# Designing a minibinder against a NarL/FixJ family response regulator

The target is a DNA-binding response regulator of the NarL/FixJ family.

Target sequence: MTKVLIVDDDAYVRNSLRTILGSQGIDVVGEADDGDQVPEKIARHRPDVVLIDLQMARVGGEEAIRRNADRPEAPRFVALTNFGSEDAVMRVLRAGAAGFLSKDDDPMTLAAHLNAVAEGGAALSSGAASAVIRRSAPTRHTKVTTARTQLAQLTDREREVAALVAGHTNDQIGRRLNMSPNTVKAHVKNATTKLDLVSRAELAVVVALASIDA

Starting binder: SEPEKVLDDLFEKVPIKDLRKVYLKEIGESADKLTRKEIKENLIKYGKEKYGDNWAIYLIAKIIFHPKSQ

Predicted starting complex, target first:
Amino acid sequence: MTKVLIVDDDAYVRNSLRTILGSQGIDVVGEADDGDQVPEKIARHRPDVVLIDLQMARVGGEEAIRRNADRPEAPRFVALTNFGSEDAVMRVLRAGAAGFLSKDDDPMTLAAHLNAVAEGGAALSSGAASAVIRRSAPTRHTKVTTARTQLAQLTDREREVAALVAGHTNDQIGRRLNMSPNTVKAHVKNATTKLDLVSRAELAVVVALASIDA
Amino acid sequence: SEPEKVLDDLFEKVPIKDLRKVYLKEIGESADKLTRKEIKENLIKYGKEKYGDNWAIYLIAKIIFHPKSQ
């Protein structure tokens, strides 16, 4: 059962998320109303995943992730927001987020994304991917060309795995591609290393950009 | 049920101007002349038709994640 800490400055949002996630078998173990509370809440509740809004009064979500994600035994961080320009998504993932979800997403998919992240996967929801696509329009041709050039550096097997990293665990990818989970993990590592990426969530963004019909 | 209780609380406590924006986005018609009660009844009927058994969860999400009035 995935243990989740909710971080959002709106009490109605926190209560609603507790209800939405609880109905889908998530164990909401704690809440915080600002990013400066995150270290104490992590220590107290020992969550698997921190679901965090980006805009808060004292410490925003990007900065809270940056401060806490690269610590021993840190939980996995997933951003949830209304905003998702390609640049914002990449900054949050570079800060250490394992996933990025849009508040416009289907609420019945939230638990699956959080479970995948808790199991070592990445989360980039279809709404977040769509937001990246829509907000890339001024530079879209260059970004699509760059992403396709990046994917061309991968082996066929690495590309097959990369196409599935969003929303799937290594076990799920392995079942689809007839590979062991350890082989999937190795392909993800090789792909991220080749592309100078820090996470499988960034790889998911590269795949999403490359998939745009330019 | 727990989702329905949370939804009822949201319908009571969320500012009516924000509920009207959710109504317009979901139903596609202005709610400017509707009471809070009428907005609630119409959104629930709409939600049951559109989202089926998970209607309360979907309506909670639509209300709480809608951009707030400035």
């Amino acid at each position: 059962m995935t243990k989740v800490l909710i971080v959002d400055d709106d009490a109605y949002v926190r209560n609603s998320l507790r209800t939405i996630l609880g109905s889908q078998g998530i164990d909401v173990v704690g809440e915080a109303d600002d990013g400066d509370q995150v270290p104490e809440k992590i220590a107290r509740h020992r969550p698997d995943v921190v679901l965090i809004d980006l805009q808060m009064a004292r410490v925003g979500g990007e900065e809270a992730i940056r401060r806490n994600a690269d610590r021993p035994e840190a939980p996995r961080f997933v951003a949830l927001t209304n905003f998702g320009s390609e640049d914002a998504v990449m900054r949050v993932l570079r800060a250490g987020a394992a996933g990025f979800l849009s508040k416009d997403d289907d609420p019945m998919t939230l638990a699956a994304h959080l479970n995948a992240v808790a199991e070592g996967g990445a989360a980039l929801s279809s709404g977040a991917a769509s937001a990246v696509i829509r907000r890339s329009a001024p530079t879209r041709h260059t970004k699509v060309t760059t992403a396709r050039t990046q994917l061309a550096q991968l082996t066929d097997r690495e590309r097959e795995v990369a196409a599935l990293v969003a929303g799937h665990t290594n076990d799920q990818i392995g079942r689809r591609l007839n590979m062991s989970p350890n082989t999937v993990k190795a392909h993800v590592k090789n792909a991220t290393t080749k592309l100078d990426l820090v996470s499988r969530a960034e790889l998911a963004v590269v795949v999403a950009l490359a998939s745009i019909d330019a | 049920s727990e989702p329905e209780k949370v939804l009822d609380d949201l319908f009571e406590k969320v500012p009516i101007k924000d509920l009207r924006k959710v109504y317009l986005k979901e139903i596609g018609e202005s709610a400017d002349k509707l009471t809070r009660k009428e907005i609630k009844e119409n959104l629930i009927k709409y939600g049951k038709e559109k989202y089926g058994d998970n209607w309360a969860i979907y309506l909670i999400a639509k209300i709480i994640f809608h951009p707030k009035s400035q």

Every structure and binding effect described here is computed, and none has been measured.

## The binder's scaffold and contact helices

What does Tyr46Trp, in the binder's helix 3, do to the starting design? Its predicted effect is neutral. Neither ring makes lasting contact with the target, which probably explains the indifference. The starting binder remains the parent sequence, the best design so far, which changes only when a mutant improves on it.

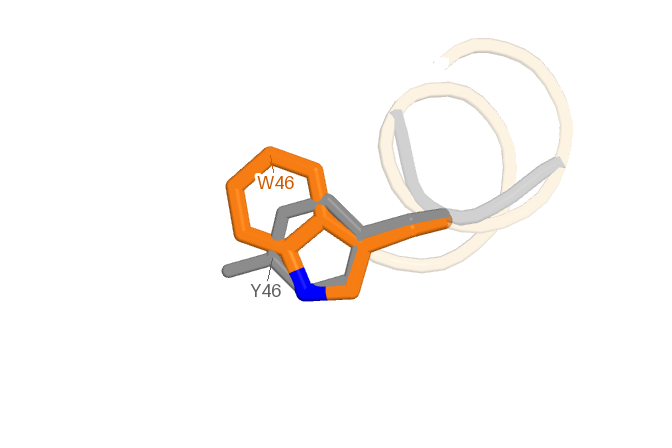
Tyr46Trp is shown with the old side chain gray and the new one orange; target residues, blue in other close-ups, are too distant to appear. Here and below, any dashes link polar atoms that lie close in one sampled model; a bond that most other predictions lack is treated as absent in the text.

How about Lys13Val/Phe65Tyr, in helices 1 and 4? The predicted effect is strongly negative. In the parent sequence, Lys13 lies against target Tyr12, and Phe65 against target Leu17 and Lys103. The mutant cannot be placed reliably, so its contacts are unknown. Valine may lack lysine's reach, or tyrosine's hydroxyl may be costly to bury.

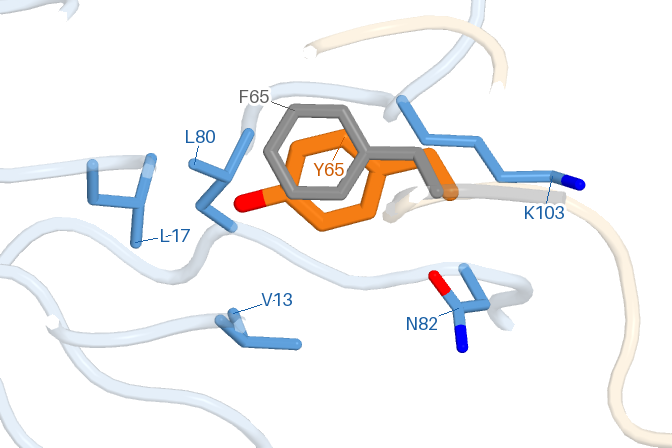
Phe65Tyr is shown with target Val13, Leu17, Leu80, Asn82 and Lys103.

What follows from Leu10His/Ala61Gly, in the same helices? The prediction is negative. His10 keeps leucine's contact with target Tyr12 and adds a hydrogen bond to target Ser16. Gly61 loses alanine's packing against target Pro107 and only grazes target Ile20. Glycine may also loosen the helix, though either replacement could be responsible. A new hydrogen bond does not guarantee a better design.

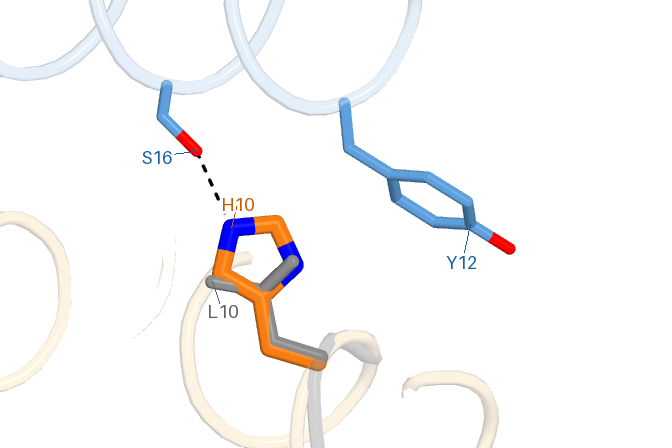
Leu10His is shown with target Tyr12 and Ser16.

What if Pro3Met/Phe65Leu alters both ends of the binder? The predicted effect is sharply negative. Pro3 ordinarily rests on target Thr19, and Phe65 on target Leu17 and Lys103, but this mutant has no dependable bound arrangement. Leucine may be a poor substitute for a flat ring, although methionine's share cannot be separated out.

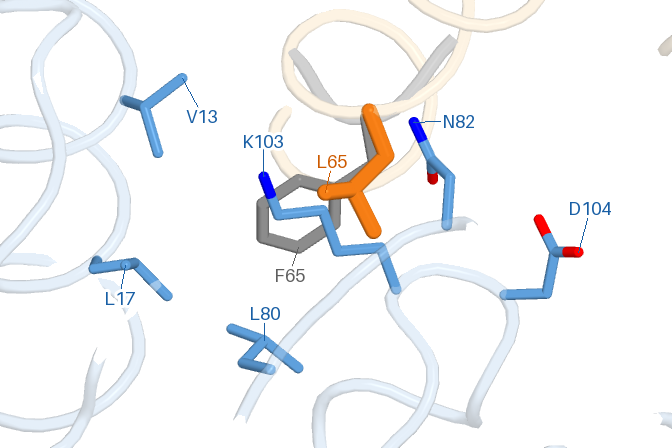
Phe65Leu, overlaid on the parent sequence's pose, is shown with target residues including Val13, Leu17, Leu80 and Lys103.

## Along helix 1

How does the binder respond to Pro3Ala/Lys13Asn? Negatively, in the prediction. Where proline packs against target Thr19 and lysine against target Tyr12, their replacements only brush those residues. Both offer less hydrocarbon surface, so thinner packing at either site is a plausible cause.

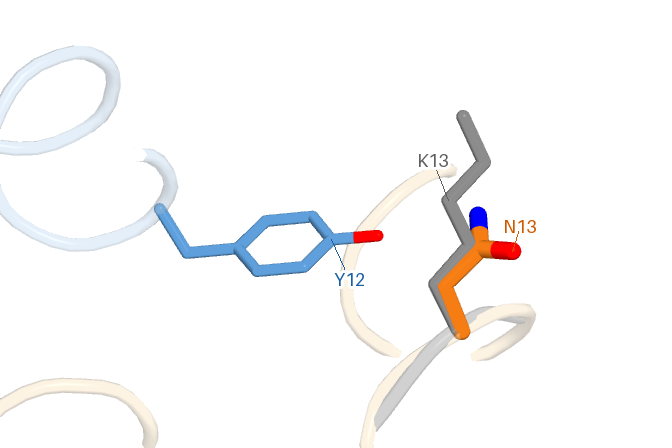
Lys13Asn is shown beside target Tyr12.

What about Glu2Val, at the start of the helix? Its predicted effect is negative. Glutamate and valine both merely skim target Thr19, so the contacts do not explain the loss.

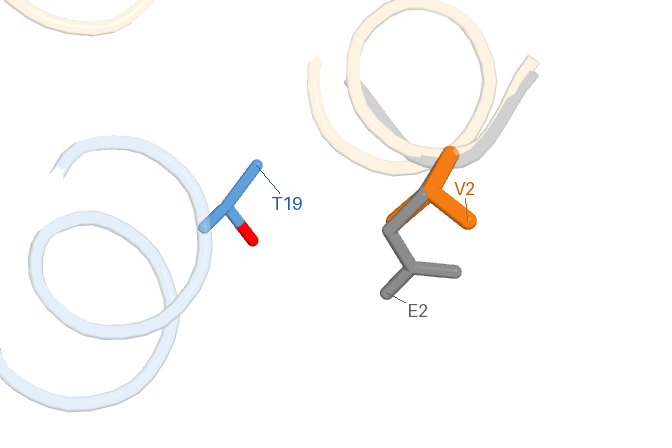
Glu2Val is shown beside target Thr19.

And reversing the charge there, with Glu2Lys? The computed effect is neutral, and the parent sequence stays. Lysine, like glutamate, hardly reaches target Thr19, and the sign of the charge seems to matter little here.

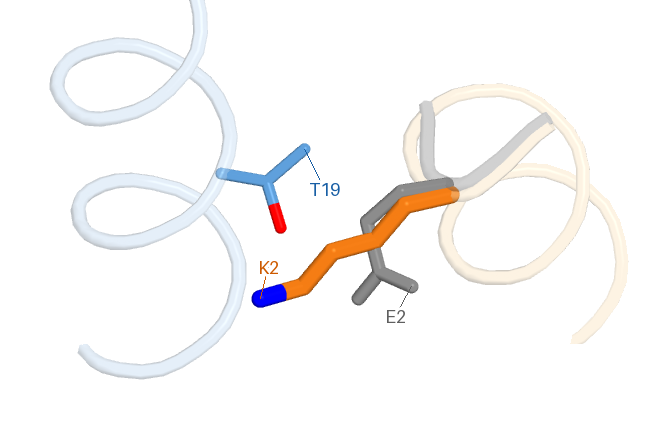
Glu2Lys is shown beside target Thr19.

## Helix 4 and its approach loop

What happens when Asn54Phe/Ala61Phe adds rings to helix 4 and the preceding loop? The prediction is strongly negative. In the parent sequence, Asn54 meets target Met108 and Ala61 meets target Pro107. With no trustworthy placement of the mutant, we cannot tell whether one ring or the combination is responsible.

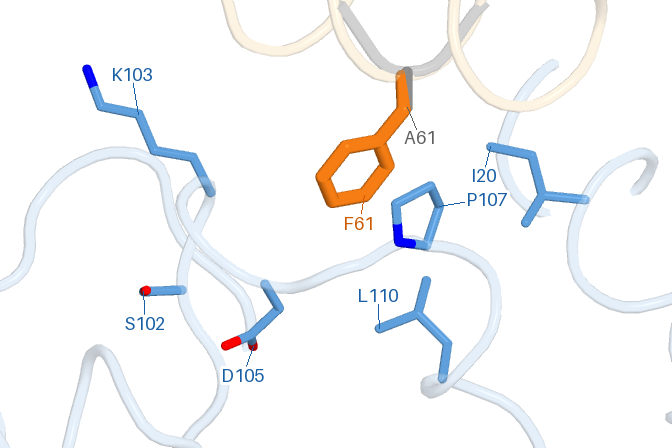
Ala61Phe is shown with target residues including Ile20, Lys103, Pro107 and Leu110.

What does an isomer do in helix 4, as in Ile64Leu? It has a large negative predicted effect. Ile64 nestles against target Tyr12, Val13 and Ser16, whereas the mutant finds no convincing position on the target. Size and hydrophobicity hardly change, so this patch probably depends on where the side chain branches.

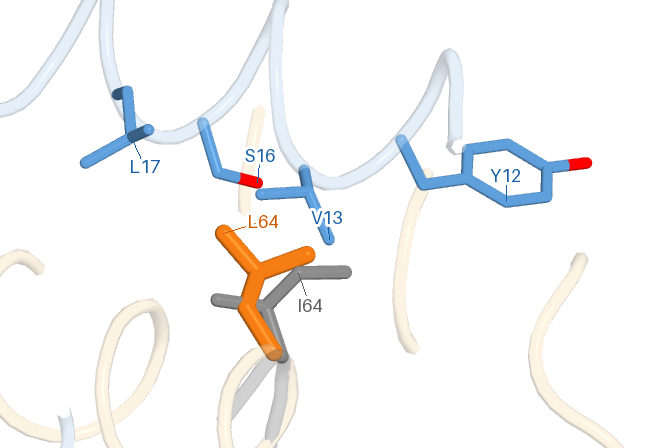
Ile64Leu, overlaid on the parent sequence's pose, is shown with target Tyr12, Val13, Ser16 and Leu17.

## The face shared by helices 1 and 4

How does Pro3Leu/His66Val fare, in helix 1 and the loop after helix 4? The predicted effect is positive, and this mutant becomes the parent sequence. Leu3 retains proline's contact with target Thr19 and extends to the hydrophobic target Ile20, while neither residue at binder position 66 engages the target steadily. Leucine is the tempting explanation, but it is not tested alone.

Contacts also shift elsewhere. Binder Val6 gains target Ser16, binder Lys25 forms a salt bridge with target Asp104, and binder Phe65 trades target Leu17 for Leu80. Binder Ile57 lets go of target Thr19.

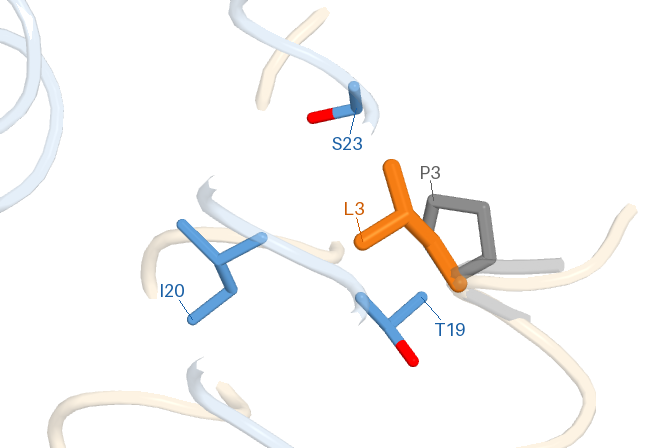
Pro3Leu is shown with target Thr19, Ile20 and Ser23.

What does Phe65Asn do on this background? The computed effect is negative. Asparagine still lies against target Lys103 and adds a hydrogen bond to its backbone, but the ring's contact with target Leu80 disappears. So does the salt bridge from binder Lys25 to target Asp104. The new bond apparently cannot repay those losses.

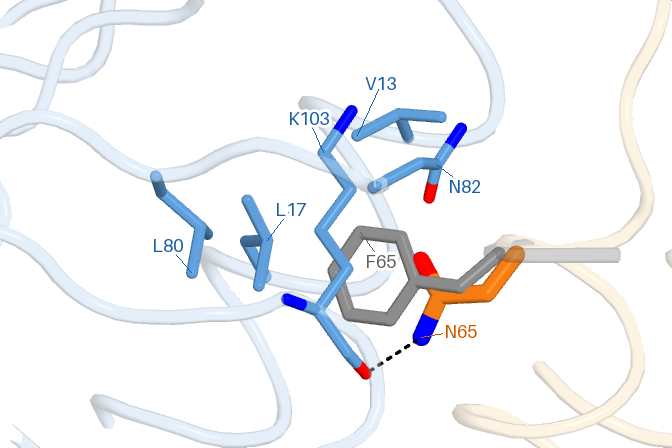
Phe65Asn is shown with target Val13, Leu17, Leu80, Asn82 and Lys103.

What about a small polar residue in helix 4, through Ile60Ser? This is also predicted to be negative. Isoleucine covers target Ser16 and Ile20, while serine scarcely reaches the latter, probably leaving hydrophobic surface poorly packed.

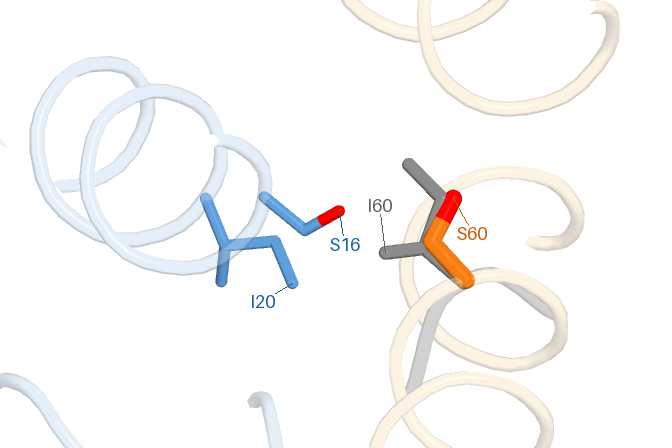
Ile60Ser is shown with target Ser16 and Ile20.

And a hydroxyl in helix 1, through Val6Thr? Here the predicted effect is positive, and Thr6 joins the parent sequence. Threonine preserves valine's packing against target Ser16 and Thr19 and adds a hydrogen bond to Thr19. Its similar branched shape likely lets it gain a polar partner without sacrificing fit.

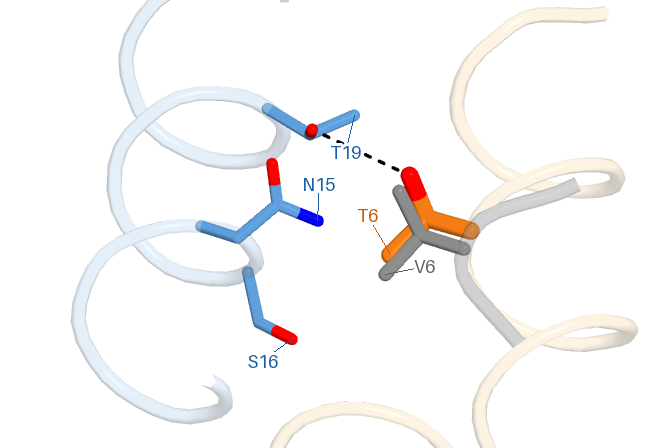
Val6Thr is shown with target Asn15, Ser16 and Thr19.

What comes of Ala61Trp, in helix 4? The prediction is positive, so this replacement is carried forward too. Alanine touches only target Pro107. Tryptophan keeps that contact, reaches target Leu17, Leu80, Lys103 and Leu110, and hydrogen-bonds to the backbone of target Lys103 and Asp105. Its broad ring and NH group seem suited to a hydrophobic recess edged by backbone. Bulk at position 61 is therefore an unlikely explanation for Asn54Phe/Ala61Phe, where the missing NH or the replacement at 54 may matter.

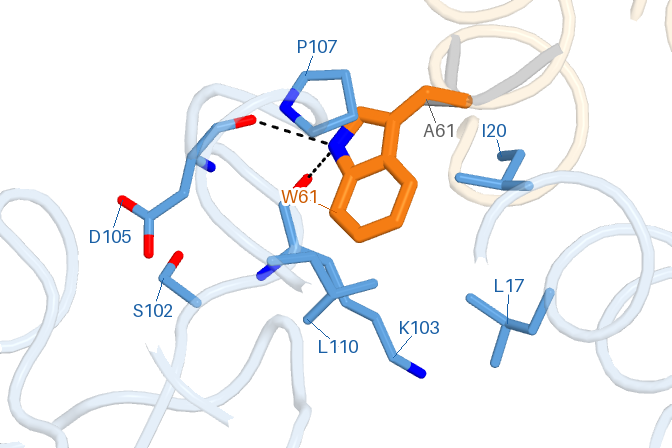
Ala61Trp is shown with target residues including Leu17, Lys103, Asp105, Pro107 and Leu110.

Where does Thr6Ser/Tyr58Pro, spanning both helices, take the design? Its predicted effect is negative. Ser6 still touches target Thr19 but loses the hydrogen bond, along with the contact to target Ser16. Tyr58 hydrogen-bonds to target Asp106 and lies across Asp106, Pro107 and Met108 of that target region, whereas proline only grazes Pro107. Proline may also disturb helix 4, and either replacement could contribute.

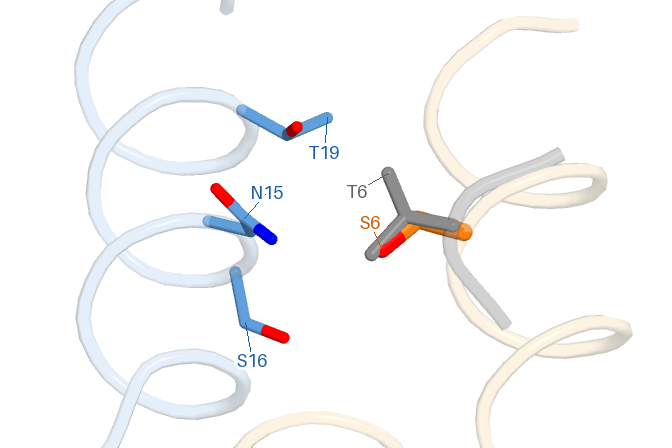
Thr6Ser is shown with target Asn15, Ser16 and Thr19.

What does an aromatic ring do in Ile60Phe? The computed effect is strongly negative. Isoleucine fits against target Ser16 and Ile20, but the mutant yields no reliable complex. Since serine also loses ground, this site seems to need a hydrophobic side chain of particular size and shape.

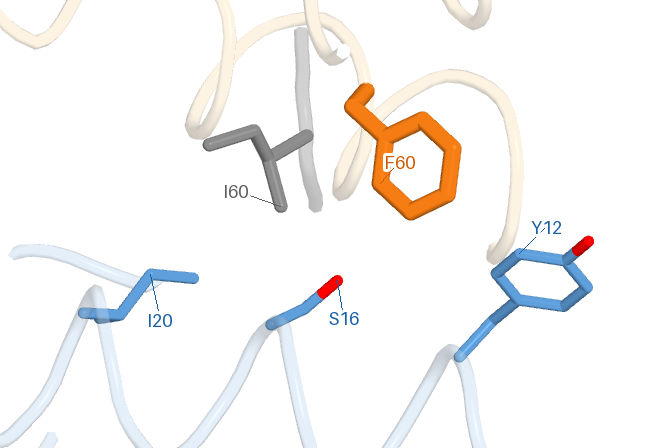
Ile60Phe is shown with target Tyr12, Ser16 and Ile20.

What if Tyr58Gln trades a ring for an amide? The predicted effect is neutral, and the parent sequence keeps tyrosine. Glutamine retains the hydrogen bond to target Asp106 and the contact with target Pro107, while giving up packing against target Asp106 and Met108. The retained interactions may be the ones that count.

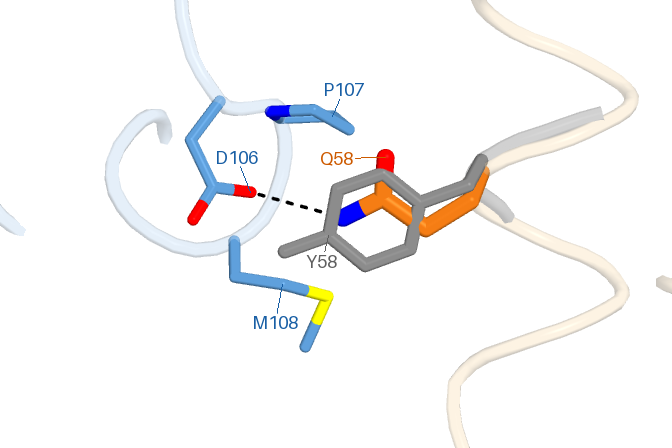
Tyr58Gln is shown with target Asp106, Pro107 and Met108.

## The whole interface

The best design carries Pro3Leu/Val6Thr/Ala61Trp/His66Val. The combined predicted effect is strongly positive relative to the start, and the interface is modelled with confidence.

Final binder: SELEKTLDDLFEKVPIKDLRKVYLKEIGESADKLTRKEIKENLIKYGKEKYGDNWAIYLIWKIIFVPKSQ

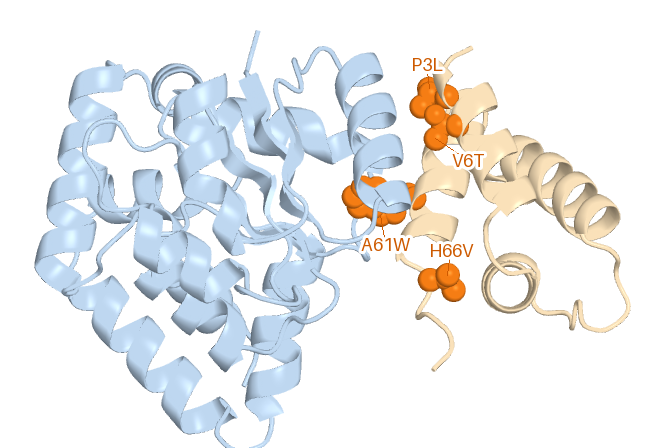
The final complex shows the target in pale blue and the binder in pale orange, with side chains changed from the start as orange spheres.

What, then, does this target want from a binder? The predictions favor a closely fitted, largely hydrophobic helix 4. Binder Trp61 combines packing among the target's leucines with backbone hydrogen bonding. Binder Ile57 covers target Ile20, Pro107 and Met108, while binder Ile60 and Ile64 fit the target helix bearing Val13, Ser16 and Ile20. Binder Phe65 now rests against target Val13 and Lys103. Binder position 58 accepts tyrosine or glutamine, both hydrogen-bonding to target Asp106.

On helix 1, the predictions favor Thr6 bonded to target Thr19 and, less certainly, Leu3 against target Thr19, Ile20 and Ser23. Binder Leu10, Lys13 and the adjoining Val14 cover target Tyr12.

They disfavor altered branching at binder position 64, serine or phenylalanine at 60, asparagine at 65 and valine at 2. Paired replacements also cast doubt on glycine or proline in helix 4, and on tyrosine or leucine at 65. Across these mutants, new hydrogen bonds accompany a predicted gain only when the existing packing is preserved.